# Mutations at a nanobody interface with a Bacillus Atg14 domain-containing protein

Target, a Bacillus Atg14 domain-containing protein (possibly a single domain of it): MIDVHCDSCSNPFYIRLQEQSHVKGVIETFFVCPHCGKRTTAAVTNHEVRKKIDELKTLRLEIGRADSEKEIDILRLKVDKLKAEIDEKMTDLKQRYGKR

Starting nanobody: QVQLVESGGGLAQAGGSLRLSCAASGRTYDIDAMAWFRQPPGKEREFVAAGSLIGGSTYYADSVKGRFTISRDNAKNTVYLQMNSLKPEDTAVYYCAASSDILGPFRGGFDYWGQGTQVTVSS

The two are predicted to dock like this:
Amino acid sequence: MIDVHCDSCSNPFYIRLQEQSHVKGVIETFFVCPHCGKRTTAAVTNHEVRKKIDELKTLRLEIGRADSEKEIDILRLKVDKLKAEIDEKMTDLKQRYGKR
Amino acid sequence: QVQLVESGGGLAQAGGSLRLSCAASGRTYDIDAMAWFRQPPGKEREFVAAGSLIGGSTYYADSVKGRFTISRDNAKNTVYLQMNSLKPEDTAVYYCAASSDILGPFRGGFDYWGQGTQVTVSS
């Protein structure tokens, strides 16, 4: 847990993450200031993004098992590309479903 | 297996600017978020700023919002903290931290820490 001050009312609190399901399988992760009720969106995902995050975890395990520097270099490029794809899609989802 | 090295600290006058850098090396493909913390003299370490390296947004402590900006250069595996309008209360040791979790900044979960760089702001 992290101790922060609210952007709106400046009172201190500990962040407690919550989730809300939206339409089309979209899940918003957020927290709420207990003093003033301001809601802050931490992340927004959908089925496609969550599947890509799972793929990312798999690629990182493959790097840990790799036998050669050439194989590691190939896998690192795949990780970098996948991270860029996830970043783009999550940024779009946050714009559409998040209020910050 | 991730090493973080801060640089760019030093002495500044109130109202001045400094830019801190945090260079990541090693298994940098394992990190998803980076953050800055600071420890003022005689106080506990406190959060300053965080940014997701994928899919997230930036988040700032109230005391620095509007004055400090976190940014990244993915090609250099480096995160920056641009500190403008410095105040004497910004005096602290600044630490870079990294997380293997996109939501690590919001859970306070940081796996890797730098050694820190001193920032001193005089009146």
């Amino acid at each position: 847990m992290i101790d922060v001050h609210c952007d709106s009312c400046s009172n201190p609190f500990y962040i407690r993450l919550q989730e809300q399901s939206h339409v089309k399988g979209v899940i918003e992760t957020f927290f709420v200031c207990p003093h003033c009720g301001k809601r802050t969106t931490a992340a927004v995902t959908n089925h496609e993004v969550r599947k890509k995050i799972d793929e990312l975890k798999t690629l990182r395990l493959e790097i840990g098992r790799a036998d050669s520097e050439k194989e590691i270099d190939i896998l690192r490029l795949k990780v970098d590309k996948l991270k860029a794809e996830i970043d783009e899609k999550m940024t779009d989802l946050k714009q559409r479903y998040g209020k910050r | 297996q991730v090493q973080l090295v801060e640089s760019g600290g030093g002495l500044a006058q109130a109202g001045g600017s400094l830019r801190l850098s945090c260079a990541a090396s090693g298994r940098t493909y394992d990190i998803d978020a980076m953050a800055w913390f600071r420890q003022p003299p005689g106080k506990e370490r406190e959060f300053v700023a965080a940014g997701s390296l994928i899919g997230g947004s930036t988040y700032y402590a109230d005391s620095v919002k509007g004055r400090f900006t976190i940014s990244r250069d993915n090609a250099k595996n480096t995160v920056y903290l641009q500190m403008n309008s410095l105040k004497p209360e910004d005096t602290a040791v600044y630490y870079c931290a990294a997380s293997s979790d996109i939501l690590g900044p919001f859970r306070g979960g940081f796996d890797y820490w730098g050694q820190g760089t001193q920032v001193t702001v005089s009146s």

The site combined a helical face, bearing target R60, R76, K83 and D87, with a hydrophobic patch of strands and loops around target I15, L17, F31 and A42. The nanobody's CDR1 and CDR2 loops met the helices, while CDR3 covered the patch. Numbering is sequential along each chain and follows no antibody scheme.

All structures were computed rather than measured, so every effect on binding is a prediction.

## G55R/S57E

In CDR2, the backbone of G55 hydrogen-bonded to target D87, and S57 to target K94. Substituting arginine and glutamate was predicted to weaken binding greatly, and the starting design was kept. The variant could not be placed reliably on the target, so no contacts explain the loss, although arginine may have crowded the glycine site.

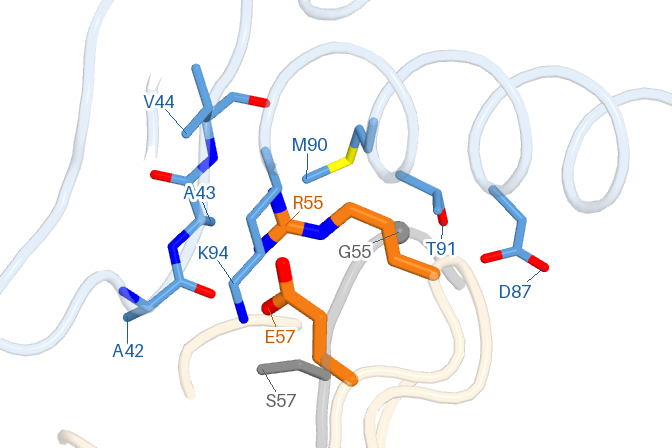
G55R/S57E overlaid on the earlier pose, with old side chains gray, new ones orange and target residues, including D87 and K94, blue. The close-ups each come from a single predicted structure, whose polar contacts are dashed; the description keeps to bonds found in a majority of the models.

## S57P/G108K

This design put proline in place of binder S57, the partner of target K94, and lysine in place of CDR3 G108, which grazed target I2. Predicted affinity fell, and both mutations were dropped. The proline only brushed target A42 and K94, and the lysine found no lasting partner. Losing the serine hydrogen bond plausibly contributed.

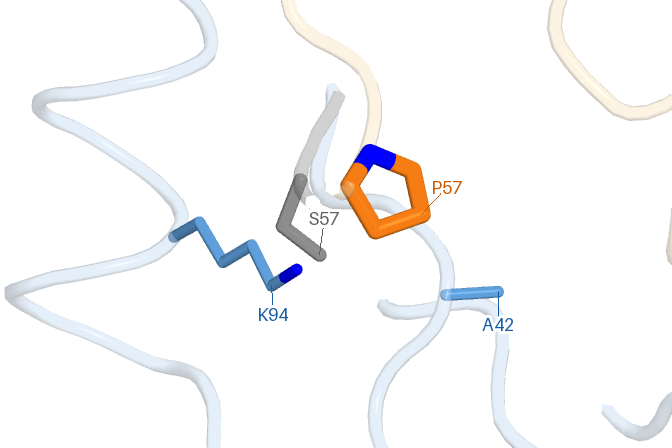
S57P beside target A42 and K94.

## Y29D/I54F

CDR1 Y29, which lay against target I63 and R76 and bonded through its backbone to R60, became aspartate. CDR2 I54, resting on target K83 and D87, became phenylalanine. The pair was predicted to strengthen binding and gave the best design so far.

Binder D29 formed a salt bridge with target R76 and added a backbone bond to K83, while binder F54 extended onto target I86 and M90. Binder G26 and R27 also engaged the helical face. An acid probably suited these basic surroundings, and a ring the nonpolar surface, but their contributions were not separated.

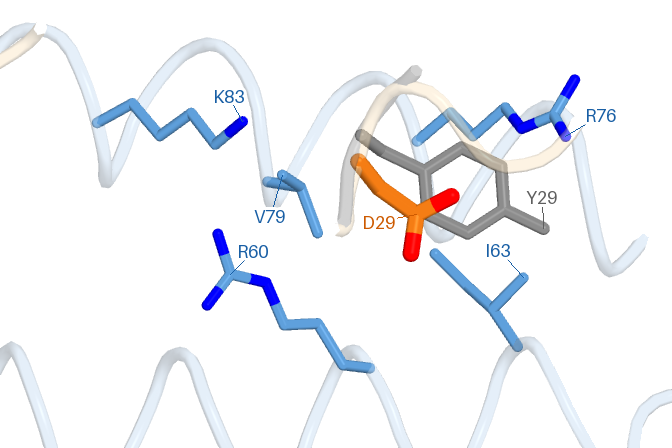
Y29D among target R60, I63, R76 and K83.

## R27K/F54H

Lysine replaced CDR1 R27, which touched target I63 and bonded to the R60 backbone. Histidine replaced binder F54 against target K83, I86, D87 and M90. Predicted affinity decreased, so neither was retained. The lysine made no persistent contact, and the histidine lost target D87. Arginine's reach, phenylalanine's less polar ring, or both may have mattered.

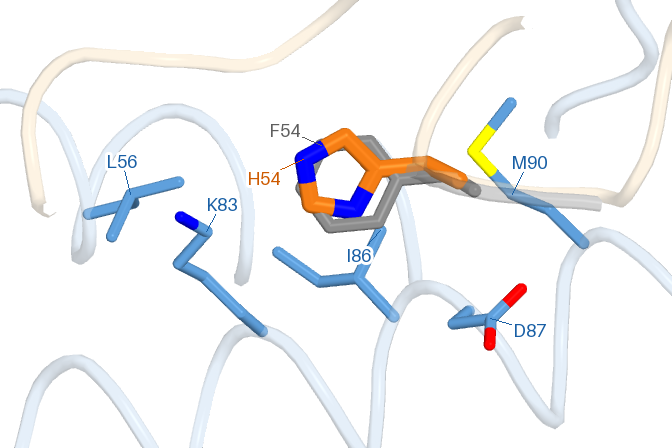
F54H with target K83, I86, D87 and M90.

## I102Y

In CDR3, I102 contacted target I53 and M90. Its mutation to tyrosine was predicted to stabilize the complex and was carried forward. The ring kept both partners and reached target A43 in this model. Elsewhere, binder D32 gained a salt bridge to target K83, and binder F54 met target L56. The larger side chain probably filled the space between strand and helices more fully.

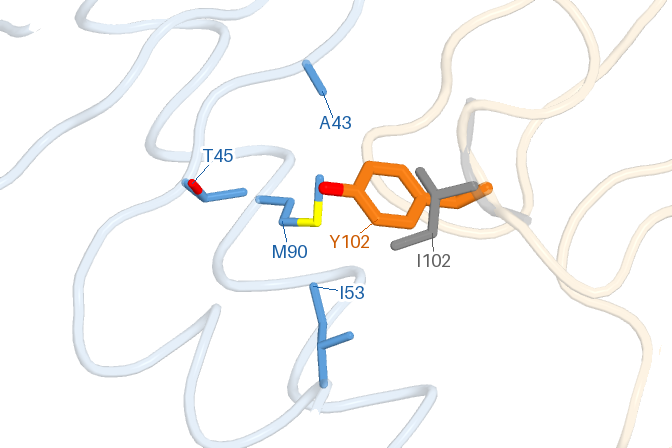
I102Y near target A43, I53 and M90.

## D30V/Y59L

CDR1 D30, marginally in contact with target R60 and K83, became valine, and CDR2 Y59, which skimmed target A42, became leucine. Predicted affinity rose, making this the best design so far. The valine stayed peripheral, but the leucine settled against target V4 and I15, and framework K65 gained a bond to the backbone of target H5. Better hydrophobic packing is a likely reason, though neither mutation was tested alone.

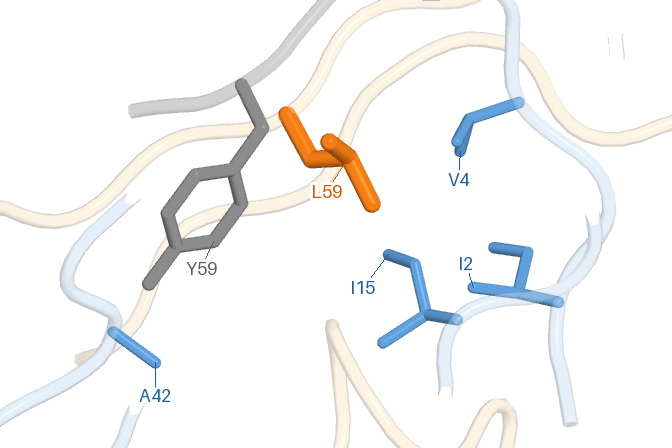
Y59L with target V4, I15 and A42.

## G55Q/F106V

Glutamine replaced binder G55, whose backbone bonded to target D87, and valine replaced CDR3 F106, which covered target I15, L17, F31 and A42. The combination was predicted to destabilize the complex and was set aside. The glutamine kept the backbone bond and added contacts with target A42, A43, M90 and K94, but the valine reached only target I15 and L17. Uncovering part of the patch may have outweighed those additions.

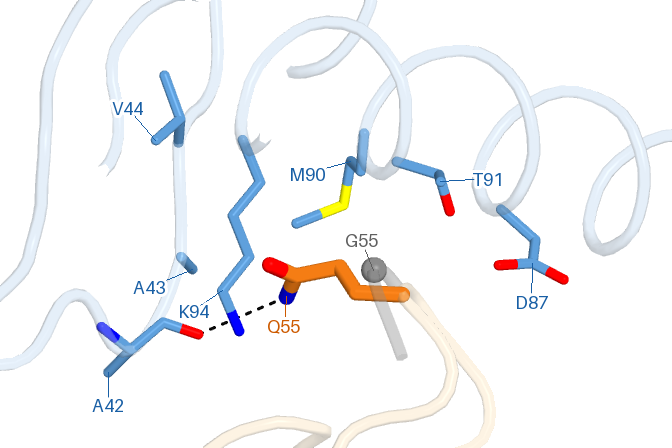
G55Q among target A42, D87, M90 and K94.

## D32I/S57Q

Binder D32, salt-bridged to target R60 and K83, became isoleucine. Binder S57, by now bonded to both target K94 and the A42 backbone, became glutamine. Predicted affinity fell below that of the best design so far. The isoleucine made only glancing contacts, and the glutamine held target A42 but lost K94. The missing interactions with basic residues probably accounted for the decline.

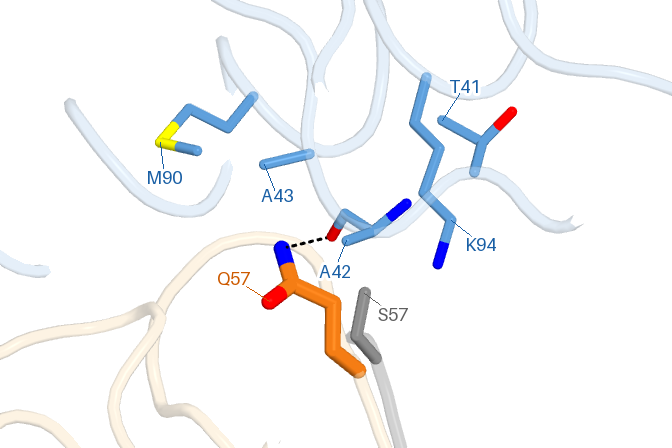
S57Q near target A42 and K94.

## I31D

CDR1 I31 hydrogen-bonded through its backbone to target K83. With aspartate there, predicted affinity decreased sharply, and isoleucine was retained. The acid did form a salt bridge with target K83, but binder R27 shifted its hydrogen bonds, and both it and binder D29 lost their packing against target I63. The isoleucine may have supported a loop shape worth more than the new charge pair.

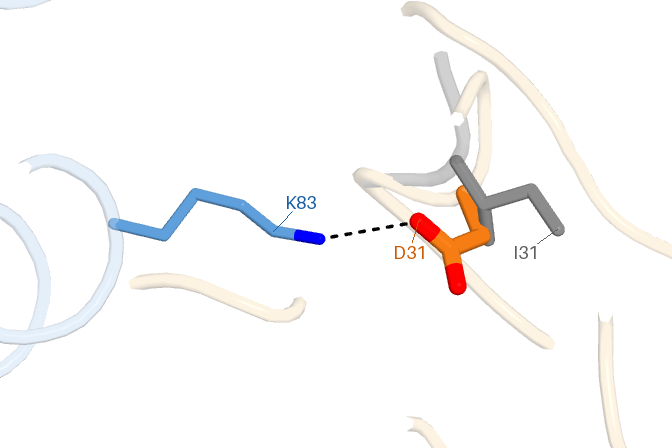
I31D beside target K83.

## S57W/P105F

Tryptophan replaced binder S57, the partner of target A42 and K94, while phenylalanine replaced CDR3 P105, which grazed target I2. These mutations were predicted to weaken binding and were discarded. The phenylalanine lay against target I2 and V4, but the tryptophan lost the serine's hydrogen bonds, and binder L59, L103 and R107 also gave up contacts. The added bulk may have unsettled the fit across the patch.

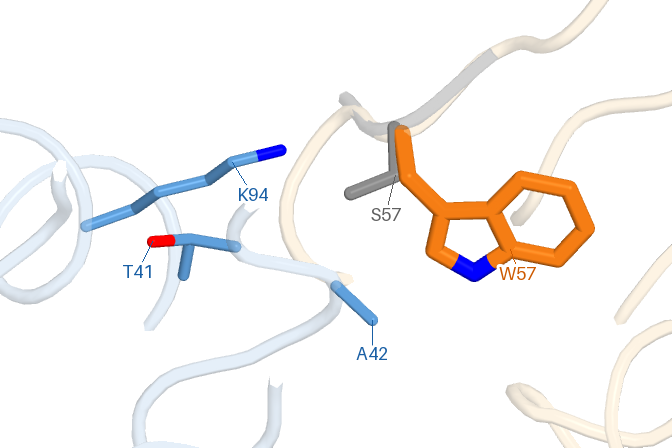
S57W with target T41, A42 and K94.

## D32W/L103E

Binder D32, paired with target R60 and K83, became tryptophan, and CDR3 L103, resting on target L17, became glutamate. A large fall in predicted affinity ruled out this design. The tryptophan leaned on target L56 and R60 without salt bridges, while the glutamate kept target L17 and hydrogen-bonded to T29. Removing charge from a basic site and adding it beside a hydrophobic one could both have been costly.

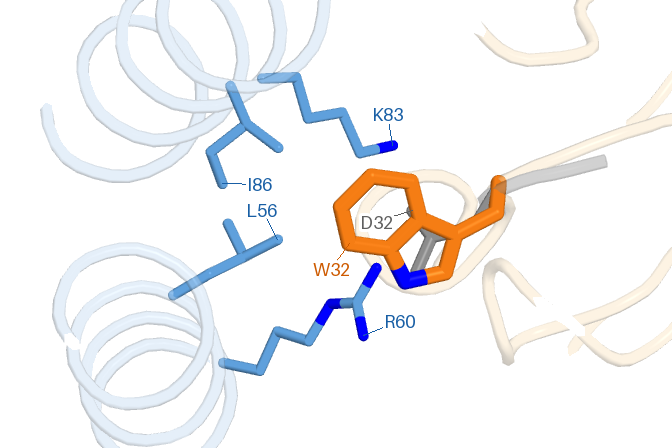
D32W among target L56, R60 and K83.

## V30L

Binder V30 only brushed target R60. Changing it to leucine left predicted affinity essentially unchanged, so valine stayed. The leucine made fuller contact with target R60, but packing at this peripheral position apparently added little.

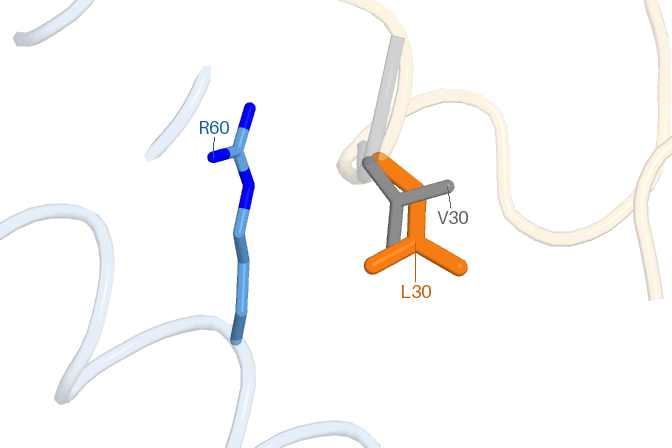
V30L beside target R60.

## D29E/L59F

Binder D29 now lay against target I63 and V79, with backbone bonds to R60 and K83, and binder L59 touched target V4 and I15. Enlarging them to glutamate and phenylalanine was predicted to destabilize the complex, and neither change was kept. The glutamate formed a salt bridge with target R76 but left V79, and the phenylalanine had no stable contact. Since tyrosine had also engaged poorly at binder position 59, an aromatic ring may fit badly there.

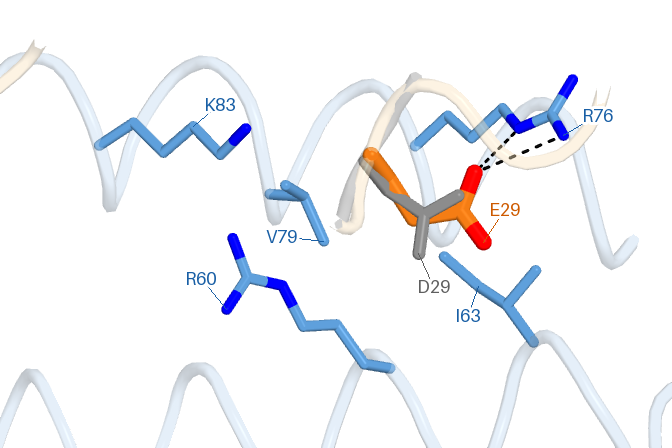
D29E with target I63, R76 and V79.

## F106R

Arginine replaced binder F106 over target I15, L17, F31 and A42. Predicted affinity decreased, and phenylalanine remained. The arginine kept all those partners except target A42, but binder S57 lost its hydrogen bonds and binder L59 parted from target I15. A charged group probably suited the nonpolar patch poorly and disturbed the adjoining CDR2.

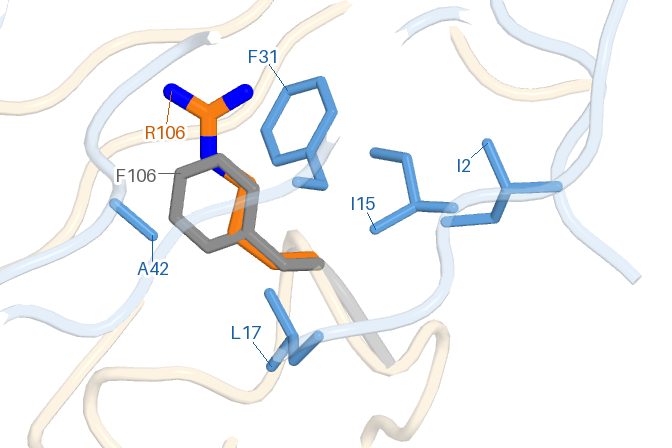
F106R near target I15, L17, F31 and A42.

## S100D/R107N

In CDR3, S100 had no regular target partner and became aspartate. Binder R107, which touched target L17 and shared a backbone hydrogen bond with M1, became asparagine. Predicted affinity held about level, and the best design so far stood. The aspartate found no steady partner either, and the asparagine merely grazed target M1, suggesting that the arginine's contacts contributed little.

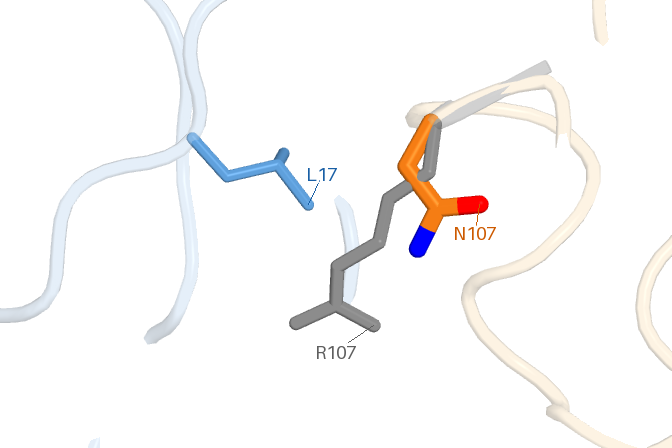
R107N beside target L17.

## D29A/L53I

Alanine replaced binder D29, which touched target I63 and V79 and made backbone bonds to R60 and K83. Isoleucine replaced CDR2 L53, which skimmed target D87. The pair was predicted to weaken binding severely and was rejected. The alanine kept the backbone bonds, but it and binder R27 lost target I63, while the isoleucine met target K83. These changes hardly explain so large an effect; lost charge complementarity or a distorted CDR2 may have contributed.

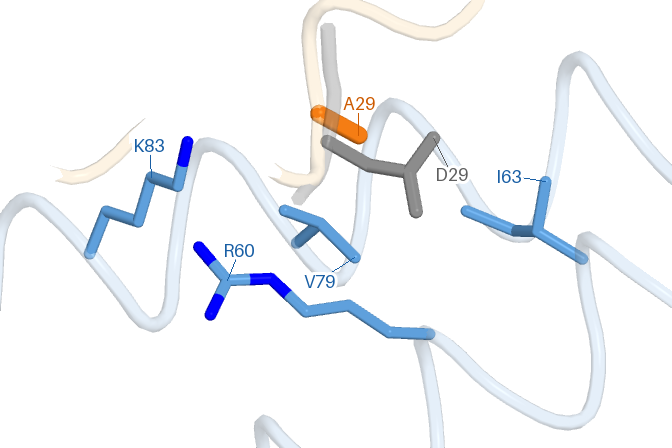
D29A among target R60, I63, V79 and K83.

## The resulting nanobody

The best design overall carried Y29D/D30V/I54F/Y59L/I102Y. Its predicted affinity was far higher than that of the starting nanobody, and its interface was modeled with confidence.

Final sequence: QVQLVESGGGLAQAGGSLRLSCAASGRTDVIDAMAWFRQPPGKEREFVAAGSLFGGSTLYADSVKGRFTISRDNAKNTVYLQMNSLKPEDTAVYYCAASSDYLGPFRGGFDYWGQGTQVTVSS

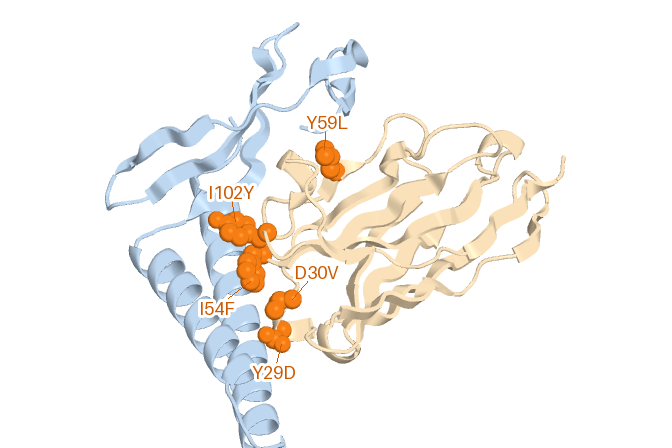
The final complex, with the target pale blue, the binder pale orange and side chains that differ from the start as orange spheres.

## What the target wants from a binder

Against the basic helical face, the predictions favored aspartates at binder positions 29 and 32, alongside R27 and I31. Placement of charge mattered: an acid at position 31 sharply lowered predicted affinity despite forming a salt bridge.

On the nonpolar surfaces, they favored aromatic binder residues F54 and Y102 around target M90, binder L59 against target V4 and I15, and binder F106 over the hydrophobic patch. Of these, Y102 and F106 had the support of single mutations, whereas the others were inferred from pairs.

Binder G55 and S57 appeared best left small and hydrogen-bonded, although every replacement came with another mutation. Positions 30, 100 and 107 seemed more tolerant. Overall, the predictions favored keeping charge off the hydrophobic patch and avoiding bulk that adds contacts at the expense of existing hydrogen bonds and salt bridges.